# Tuning a nanobody against the FKBP-type domain of trigger factor

The target is the FKBP-type prolyl isomerase domain of trigger factor, a ribosome-associated chaperone, from Streptococcus equi subsp. zooepidemicus. The site is a largely aromatic patch, built from strands and ringed by loops. All the structures and outcomes here come from computation, and none has been measured at the bench.

Target sequence: GDTVVIDFVGSVDGVEFDGGKGDNFSLELGSGQFIPGFEEQLVGAKAGDTVEVNVTFPENYQAEDLAGKAAKFVTTVHEVKAKEVP

Starting nanobody: QVQLVESGGGSVQAGGSLRLSCAASGRTESLALMAWFRQAPGKERENVAVIDIIFGHTYYAESVKGRFTISRDNAKNTVYLQMNSLKPEDTAVYYCAAGRRFYGYGRYEKDYDYWGQGTQVTVSS

A model of the two together, with the target as the first chain:
Amino acid sequence: GDTVVIDFVGSVDGVEFDGGKGDNFSLELGSGQFIPGFEEQLVGAKAGDTVEVNVTFPENYQAEDLAGKAAKFVTTVHEVKAKEVP
Amino acid sequence: QVQLVESGGGSVQAGGSLRLSCAASGRTESLALMAWFRQAPGKERENVAVIDIIFGHTYYAESVKGRFTISRDNAKNTVYLQMNSLKPEDTAVYYCAAGRRFYGYGRYEKDYDYWGQGTQVTVSS
Repeated sequence: GDTVVIDFVGSVDGVEFDGGKGDNFSLELGSGQFIPGFEEQLVGAKAGDTVEVNVTFPENYQAEDLAGKAAKFVTTVHEVKAKEVP
Repeated sequence: QVQLVESGGGSVQAGGSLRLSCAASGRTESLALMAWFRQAPGKERENVAVIDIIFGHTYYAESVKGRFTISRDNAKNTVYLQMNSLKPEDTAVYYCAAGRRFYGYGRYEKDYDYWGQGTQVTVSS
């Protein structure tokens, strides 16, 4: 799918967690690089959009205090780049 | 396409320390997980430690908790395994692995798409 360039700030129960903030991150939608459900909520987003992405950390996630918890990522889309072909 | 090259293996006396490095090259921007596995003679390969590339969160096998530390140098696409208080039971070939997908199950071989050639660690009593 398309590649988005985003900023994101993640929180659990209103509290930002370590590592949950990123700037100018390039993410190919459909790649599976982020938490399941994250990328799907950005399908159709346009440059300039701010999207509240709601996901749940897997129950067996490495960080015990985040495992199984609902997280909100306030995500700003800077660019949408069309998928390139060979 | 990601290539992984391990280094830093060797021989050390029990109680000693070693630091392994795993240099990643190629399309490293697509990675979600990196990990260390090990295989002792006659045993199945087992997970030792995992690091999430996006969030930096880590996991350790119970047998190495408190003795081993996984870390990452984002600028160099390099993952390290600091191994302290080494025991003869830690003797194994250590493998670096990297995966493109985030599942929260970074402890299994099938979660990883790319593997290094392995580096030998030998701990003598």

Numbering runs sequentially along each chain and follows no antibody scheme. On the target, the strands supply Phe8, Phe25, Phe57 and Phe73, while the main loops run from Phe17 to Gly20, Ser31 to Pro36, and Pro58 to Ala63.

In the starting model, the nanobody's CDR1 lies against target Gln33, CDR2 reaches across the aromatic patch, and CDR3 meets the loops around target Pro36 and Tyr61. Each round makes one or two swaps in the baseline, the best design so far, and is judged against it. Swapped residues always belong to the nanobody.

## Round 1: Asp52 to Asn

Swapping Asp52 to Asn in CDR2 improves predicted binding. The aspartate hydrogen bonds to target Tyr61, whereas the asparagine only grazes Tyr61 and Gln62. Nearby, nanobody Phe55 picks up target Phe8.

Losing a hydrogen bond is no obvious route to a gain. One reading is that a carboxylate is costly to strip of water beside this aromatic surface, and a neutral amide of similar size costs less. Asn52 enters the baseline.

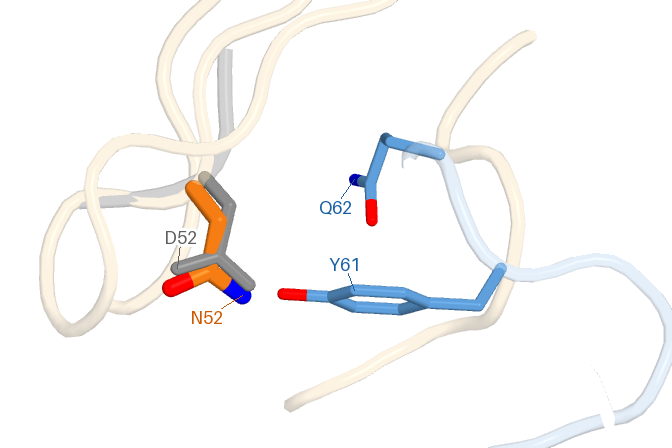
Asp52 to Asn beside target Tyr61 and Gln62, with the old side chain in gray, the new one in orange and target residues in blue. The close-ups each come from a single predicted structure, whose polar contacts are dashed; the text goes by what most predictions agree on, which may be fewer bonds.

## Round 2: Phe102 to Thr

With Phe102 changed to Thr in CDR3, computed binding goes down. The phenylalanine rests against target Phe34, Ile35, Pro36, Pro58 and Tyr61. Threonine keeps the main-chain hydrogen bond to target Gly32, adds one to the backbone of Phe34 and leans on Gln33, but gives up all the ring's packing. Nanobody Phe55 also trades target Phe57 for Phe34. A small polar residue apparently cannot make up for the nonpolar surface left uncovered.

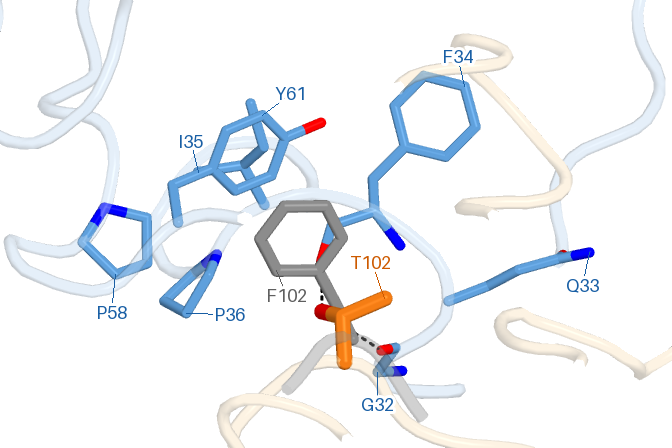
Phe102 to Thr, with target Gly32 through Pro36, Pro58 and Tyr61.

## Round 3: Ser30 to Asn and Leu31 to Phe

Two CDR1 swaps, Ser30 to Asn and Leu31 to Phe, leave predicted binding essentially unchanged. Position 30 only brushes target Gln33 before and after. Position 31 bonds to Gln33 through its backbone, which either residue can do, and that may explain the indifference. Nanobody Phe55 gains contact with target Phe34, but neither swap is kept.

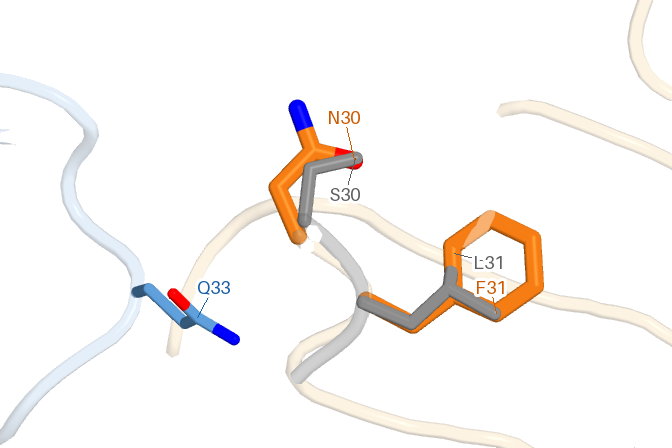
Ser30 to Asn and Leu31 to Phe near target Gln33.

## Round 4: Arg101 to Asn

Predicted affinity is lower when Arg101 in CDR3 becomes Asn. Both side chains make only glancing contact with target Ser31 and Gly32, and the one difference elsewhere is that nanobody Phe102 now touches target Gln33. The contacts do not explain the loss. Arginine might support the loop's shape, or its charge might suit this acidic domain.

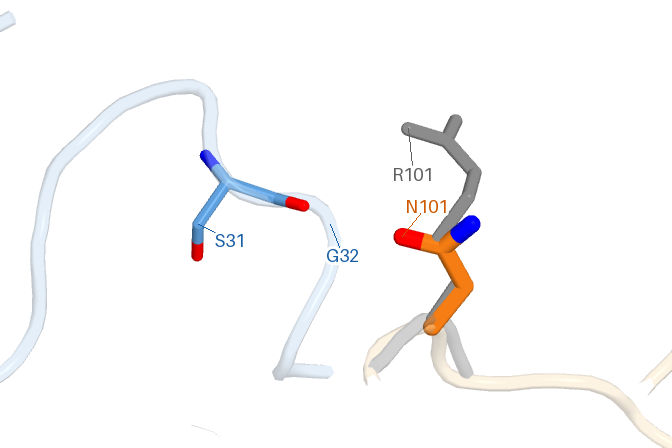
Arg101 to Asn beside target Ser31 and Gly32.

## Round 5: Arg101 to Asn and Gly104 to Arg

Pairing Arg101 to Asn with Gly104 to Arg gives a design that is predicted to bind more weakly. Position 101 again sits loosely by target Ser31 and Gly32. The backbone of Gly104 hydrogen bonds to target Gln62, but Arg104 loses that bond and merely skims Asn60 and Gln62. Nanobody Phe102 exchanges target Pro36 for Gln33.

Glycine may allow a close approach that a long side chain prevents. Asn101 is already unfavorable alone, though, so we learn only that an arginine further along the loop does not rescue it.

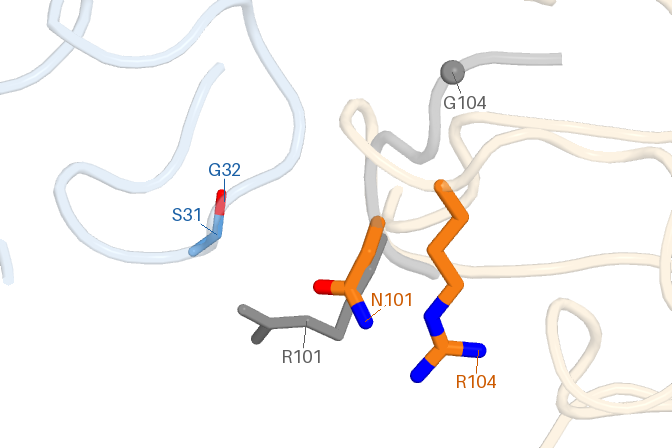
Gly104 to Arg and Arg101 to Asn with target Ser31 and Gly32, the old binder laid onto the new pose.

## Round 6: Leu31 to Ala and Ile54 to Pro

Changing Leu31 to Ala in CDR1 and Ile54 to Pro in CDR2 reduces predicted binding. Ala31 preserves the backbone bond to target Gln33. Ile54 lies against target Phe25, Gln33 and Phe34, and proline keeps the rings but loses Gln33, which nanobody Phe102 now contacts. Proline's shorter reach and constrained backbone make it the likelier cause, although the swaps are not separated.

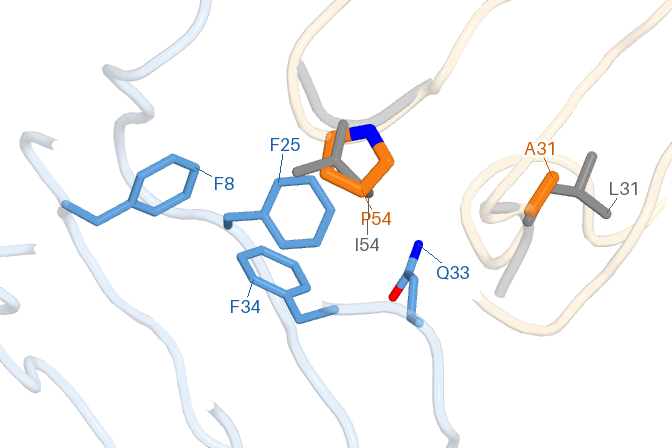
Ile54 to Pro and Leu31 to Ala, with target Phe8, Phe25, Gln33 and Phe34.

## Round 7: Ser30 to Asn and Tyr103 to Glu

Computed binding goes up with Ser30 to Asn in CDR1 and Tyr103 to Glu in CDR3. Asn30 remains at the fringe of target Gln33. Tyr103 has no consistent partner on the target, whereas Glu103 hydrogen bonds to target Gln62 through its backbone. Next door, Gly104 gains a bond between its main chain and that of Gln62, and nanobody Phe55 adds target Phe34.

Because the new bonds use the backbone, I suspect better seating of CDR3 more than any pairing of the glutamate's charge. Neither swap is tested alone, so the credit stays with the pair, and both join the baseline.

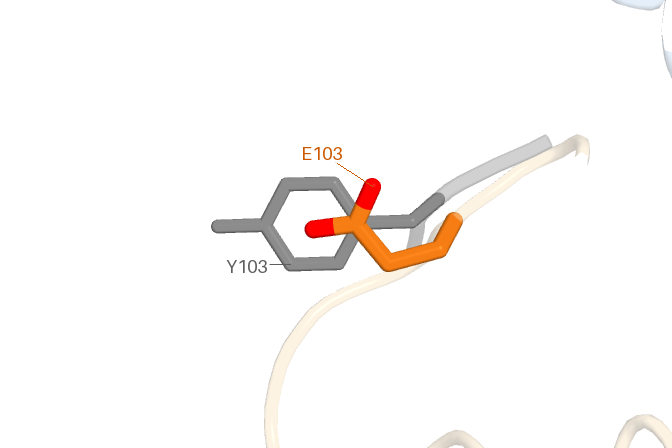
Tyr103 to Glu, with no target residue near enough to be drawn.

## Round 8: Leu31 to Phe and Tyr59 to Val

Predicted affinity holds about level with Leu31 to Phe in CDR1 and Tyr59 to Val in CDR2. Phe31 retains the backbone bond to target Gln33, and Val59 rests on target Gln62 as the tyrosine does. That contact seems not to need an aromatic ring. The baseline stays as it is.

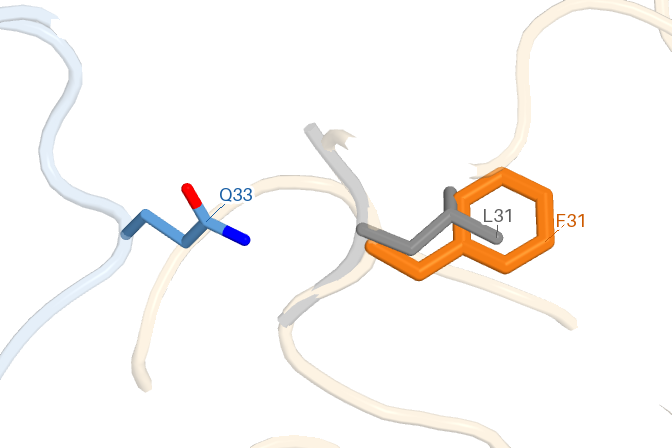
Leu31 to Phe beside target Gln33.

## Round 9: Val50 to Met and Tyr59 to Phe

The CDR2 swaps Val50 to Met and Tyr59 to Phe make no clear difference to computed binding. Both positions touch target Gln62 before and after. The longer methionine finds no new partner, and the tyrosine's hydroxyl has no hydrogen bond to the target to lose. Neither swap is carried forward.

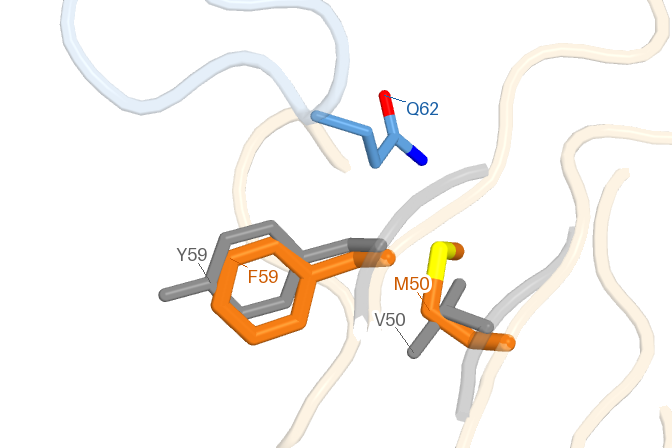
Tyr59 to Phe and Val50 to Met around target Gln62.

## Round 10: His57 to Arg

Replacing His57 with Arg in CDR2 sends computed binding sharply down. The histidine nestles among target Phe17, Tyr61 and Ala63 while hydrogen bonding to Tyr61 and the backbone of Asp18. The arginine variant cannot be placed reliably on the target, so there are no new contacts to read. Probably the niche suits a compact ring that packs and bonds at once, something a long, flexible cation does not reproduce.

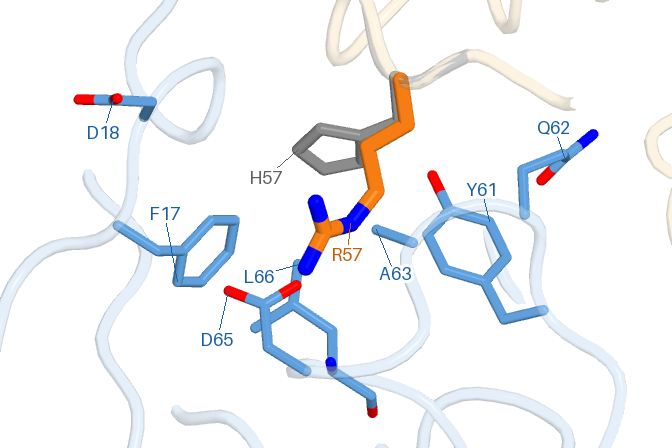
His57 to Arg, the variant laid onto the earlier design's pose, with target residues including Phe17, Asp18, Tyr61 and Ala63.

## Round 11: Ile54 to Ser

With Ile54 swapped to Ser, the nanobody is predicted to bind more weakly. Serine still reaches target Phe34 but loses Phe25 and Gln33. This lone swap suggests that the isoleucine's nonpolar bulk matters, since a small hydroxyl side chain offers little to the flanking phenylalanines.

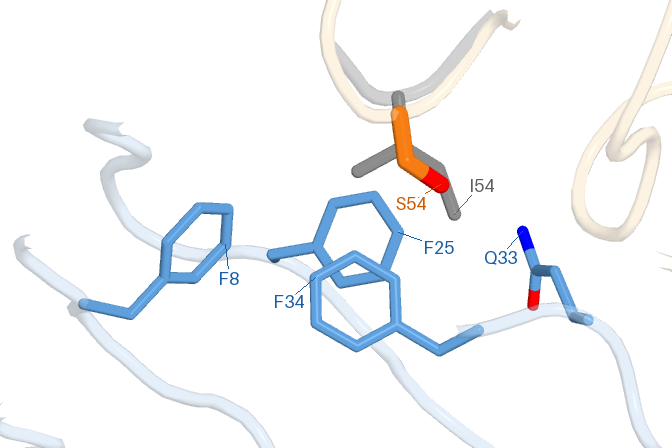
Ile54 to Ser among target Phe8, Phe25, Gln33 and Phe34.

## Round 12: Ile54 to Phe

Ile54 to Phe makes predicted affinity much lower. The ring keeps target Phe25 and Phe34 and reaches Phe8, but loses Gln33. That modest exchange hardly accounts for so large a drop. With serine also unfavorable, I infer that the position needs a particular size and shape as well as hydrophobicity, and that a rigid ring is hard to accommodate.

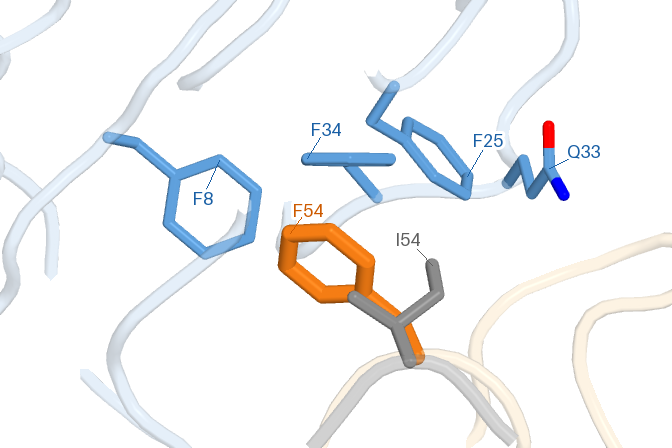
Ile54 to Phe, shown with target Phe8, Phe25, Gln33 and Phe34.

## Round 13: Phe55 to Leu

Predicted binding is about the same after Phe55 to Leu in CDR2. The phenylalanine touches target Phe8, Gly19, Phe34, Ile35, Phe57 and Phe73, while leucine holds on to just Phe8, Phe34 and Phe57. A sizeable aliphatic group may cover enough of the patch, and a broad footprint need not mean a residue is irreplaceable. Phe55 stays in the baseline.

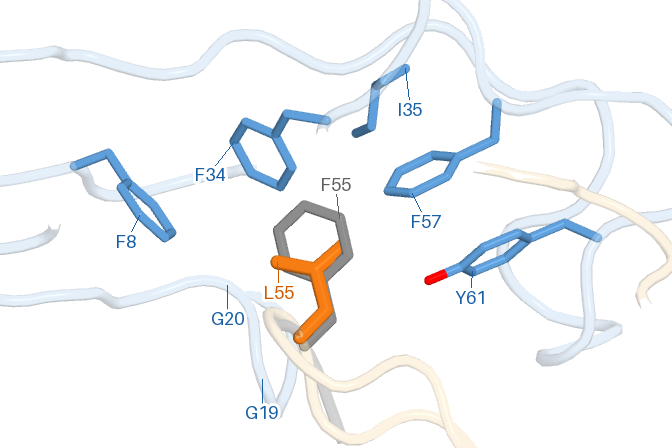
Phe55 to Leu, with target residues including Phe8, Gly19, Phe34, Ile35 and Phe57.

## Round 14: Asn30 to Ser and Arg101 to Trp

Returning Asn30 to Ser while changing Arg101 to Trp lowers predicted affinity. Position 30 still just grazes target Gln33. Tryptophan settles on target Gly32, closer company than the arginine keeps, and nanobody Phe102 again picks up target Gln33. The extra packing does not explain a loss. As in round 4, removing the arginine could be responsible, but the reversion at 30 may contribute.

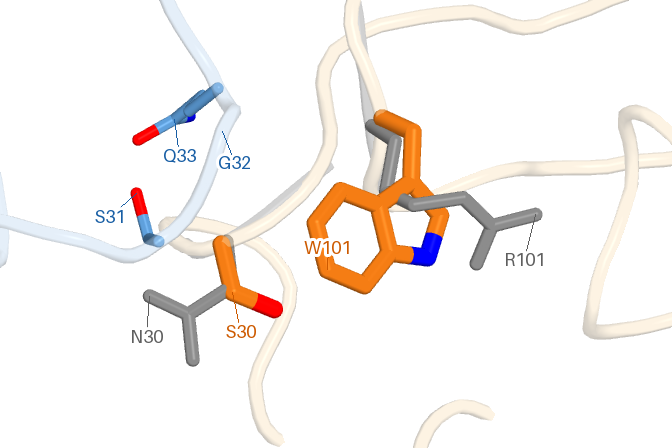
Arg101 to Trp and Asn30 to Ser near target Ser31, Gly32 and Gln33.

## Round 15: Leu31 to Phe and Tyr59 to Glu

Leu31 to Phe together with Tyr59 to Glu leaves computed binding roughly where it is. The backbone bond from position 31 to target Gln33 persists, and Glu59 lies against target Gln62. Position 59 has now accepted aliphatic, aromatic and acidic residues in paired swaps, as one might expect at a partly exposed rim. The pair is not adopted.

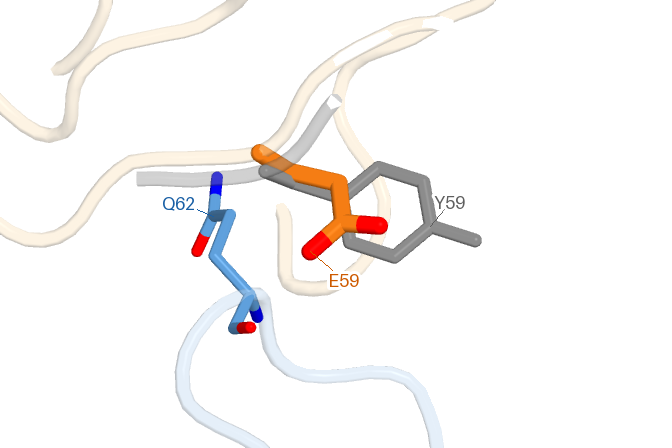
Tyr59 to Glu next to target Gln62.

## Round 16: Leu31 to Gln and His57 to Val

Predicted binding is greatly reduced by Leu31 to Gln with His57 to Val. No trustworthy pose emerges, so we cannot follow position 31's bond to target Gln33 or position 57's contacts around target Tyr61. Valine has neither the histidine's flat ring nor its hydrogen-bonding nitrogens. Round 10 makes the loss of histidine the prime suspect, though Gln31 cannot be cleared.

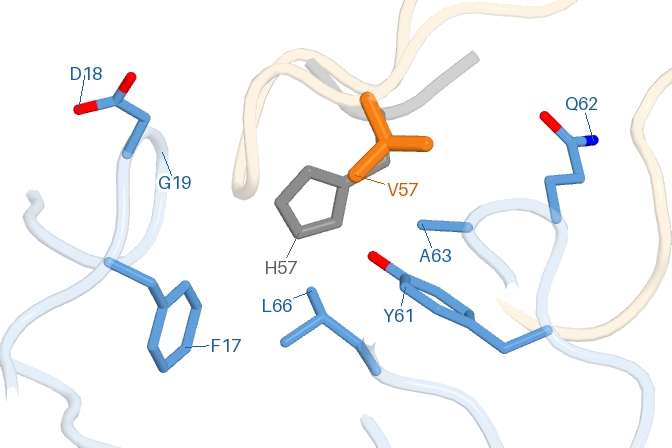
His57 to Val, with target residues including Phe17, Asp18, Tyr61 and Ala63.

## Round 17: Glu29 to Asp and Phe102 to Tyr

Combining Glu29 to Asp in CDR1 with Phe102 to Tyr yields a design predicted to bind far more weakly. Asp29 keeps the backbone bond to target Gln33. Tyr102 retains the Gly32 bond and most of the ring's packing, but loses target Phe34 and hydrogen bonds to Gln62. Nanobody Gly104 loses its bond to the main chain of that glutamine.

New hydrogen bonds from nanobody Asn52 to target Tyr61, and from Arg101 to the backbone of target Ser31, do not offset the drop. The added hydroxyl may push CDR3 out of register, although Asp29 could share the blame.

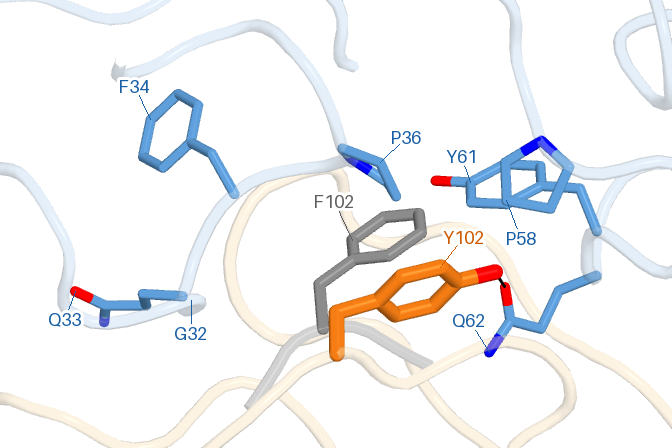
Phe102 to Tyr, with target residues including Gly32, Phe34, Pro36, Tyr61 and Gln62.

## Round 18: Ile54 to Thr and Phe102 to Leu

Computed binding falls steeply with Ile54 to Thr and Phe102 to Leu. Thr54 keeps target Phe25 and Phe34 but loses Gln33. Leu102 holds the Gly32 bond and touches Phe34 and Ile35, yet no longer reaches Pro36, Pro58 or Tyr61.

Elsewhere, nanobody Glu29 loses its bond to target Gln33, Phe55 leaves target Phe57, and Gly104 loses its bond to the Gln62 main chain. The Asn52 and Arg101 bonds of round 17 reappear, and nanobody Tyr105 meets target Pro58. Shrinking both side chains plausibly unsettles the interface, but their shares cannot be separated.

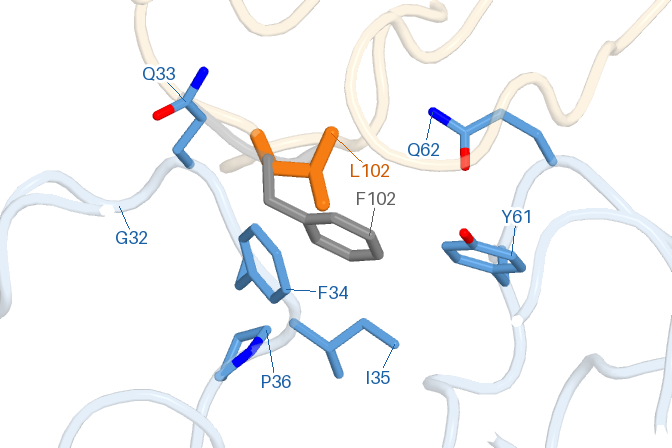
Phe102 to Leu, with target Gly32 through Pro36, Tyr61 and Gln62.

## Round 19: Leu31 to Phe and Val50 to Ile

Predicted affinity is higher with Leu31 to Phe and Val50 to Ile. Phe31 makes the same backbone bond to target Gln33, and Ile50 rests on target Gln62 as valine does, so the contacts offer no clear explanation. Isoleucine keeps valine's branching and adds a carbon, perhaps fitting more snugly than valine or methionine. Phe31 has featured in three neutral pairs, which hints at Ile50 without isolating it. Both swaps are kept.

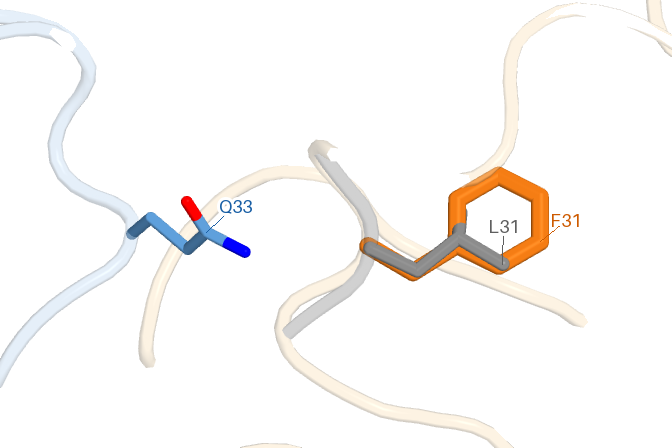
Leu31 to Phe, shown against target Gln33.

## The resulting design

The best design overall is the one from round 19: QVQLVESGGGSVQAGGSLRLSCAASGRTENFALMAWFRQAPGKERENVAIINIIFGHTYYAESVKGRFTISRDNAKNTVYLQMNSLKPEDTAVYYCAAGRRFEGYGRYEKDYDYWGQGTQVTVSS

It carries Ser30 to Asn, Leu31 to Phe, Val50 to Ile, Asp52 to Asn and Tyr103 to Glu. It is predicted to bind much more tightly than the starting nanobody, though confidence in the modelled interface is only moderate.

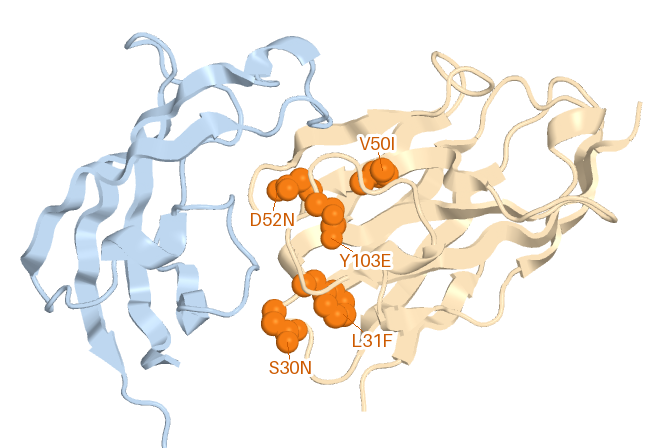
The whole final complex, with the target in pale blue, the nanobody in pale orange and side chains that differ from the start as orange spheres.

## What this target wants from a binder

The predictions favor a closely fitted core. On the nanobody, that means a medium, branched isoleucine at 54 against target Phe25, Gln33 and Phe34, and histidine at 57 to pack and hydrogen bond between target Asp18 and Tyr61. At 102 they favor phenylalanine, spanning from target Phe34 to Pro58 and Tyr61. Position 55 covers the aromatic patch with either Phe or Leu.

Around that core, they favor neutral Asn over Asp at 52 and arginine at 101, which in the final model bonds to the backbone of target Ser31. Glu103 and Gly104 go with main-chain bonding to target Gln62. Phe31 and Ile50 are favored as a pair, while position 59 looks permissive, and CDR1 holds target Gln33 largely through its backbone.

The models argue against replacing His57 or Arg101, putting a small polar residue or an aromatic ring at 54, and shrinking or hydroxylating Phe102, though the evidence against Leu and Tyr there comes only from paired swaps. They also caution against chasing extra hydrogen bonds at the expense of the core's fit.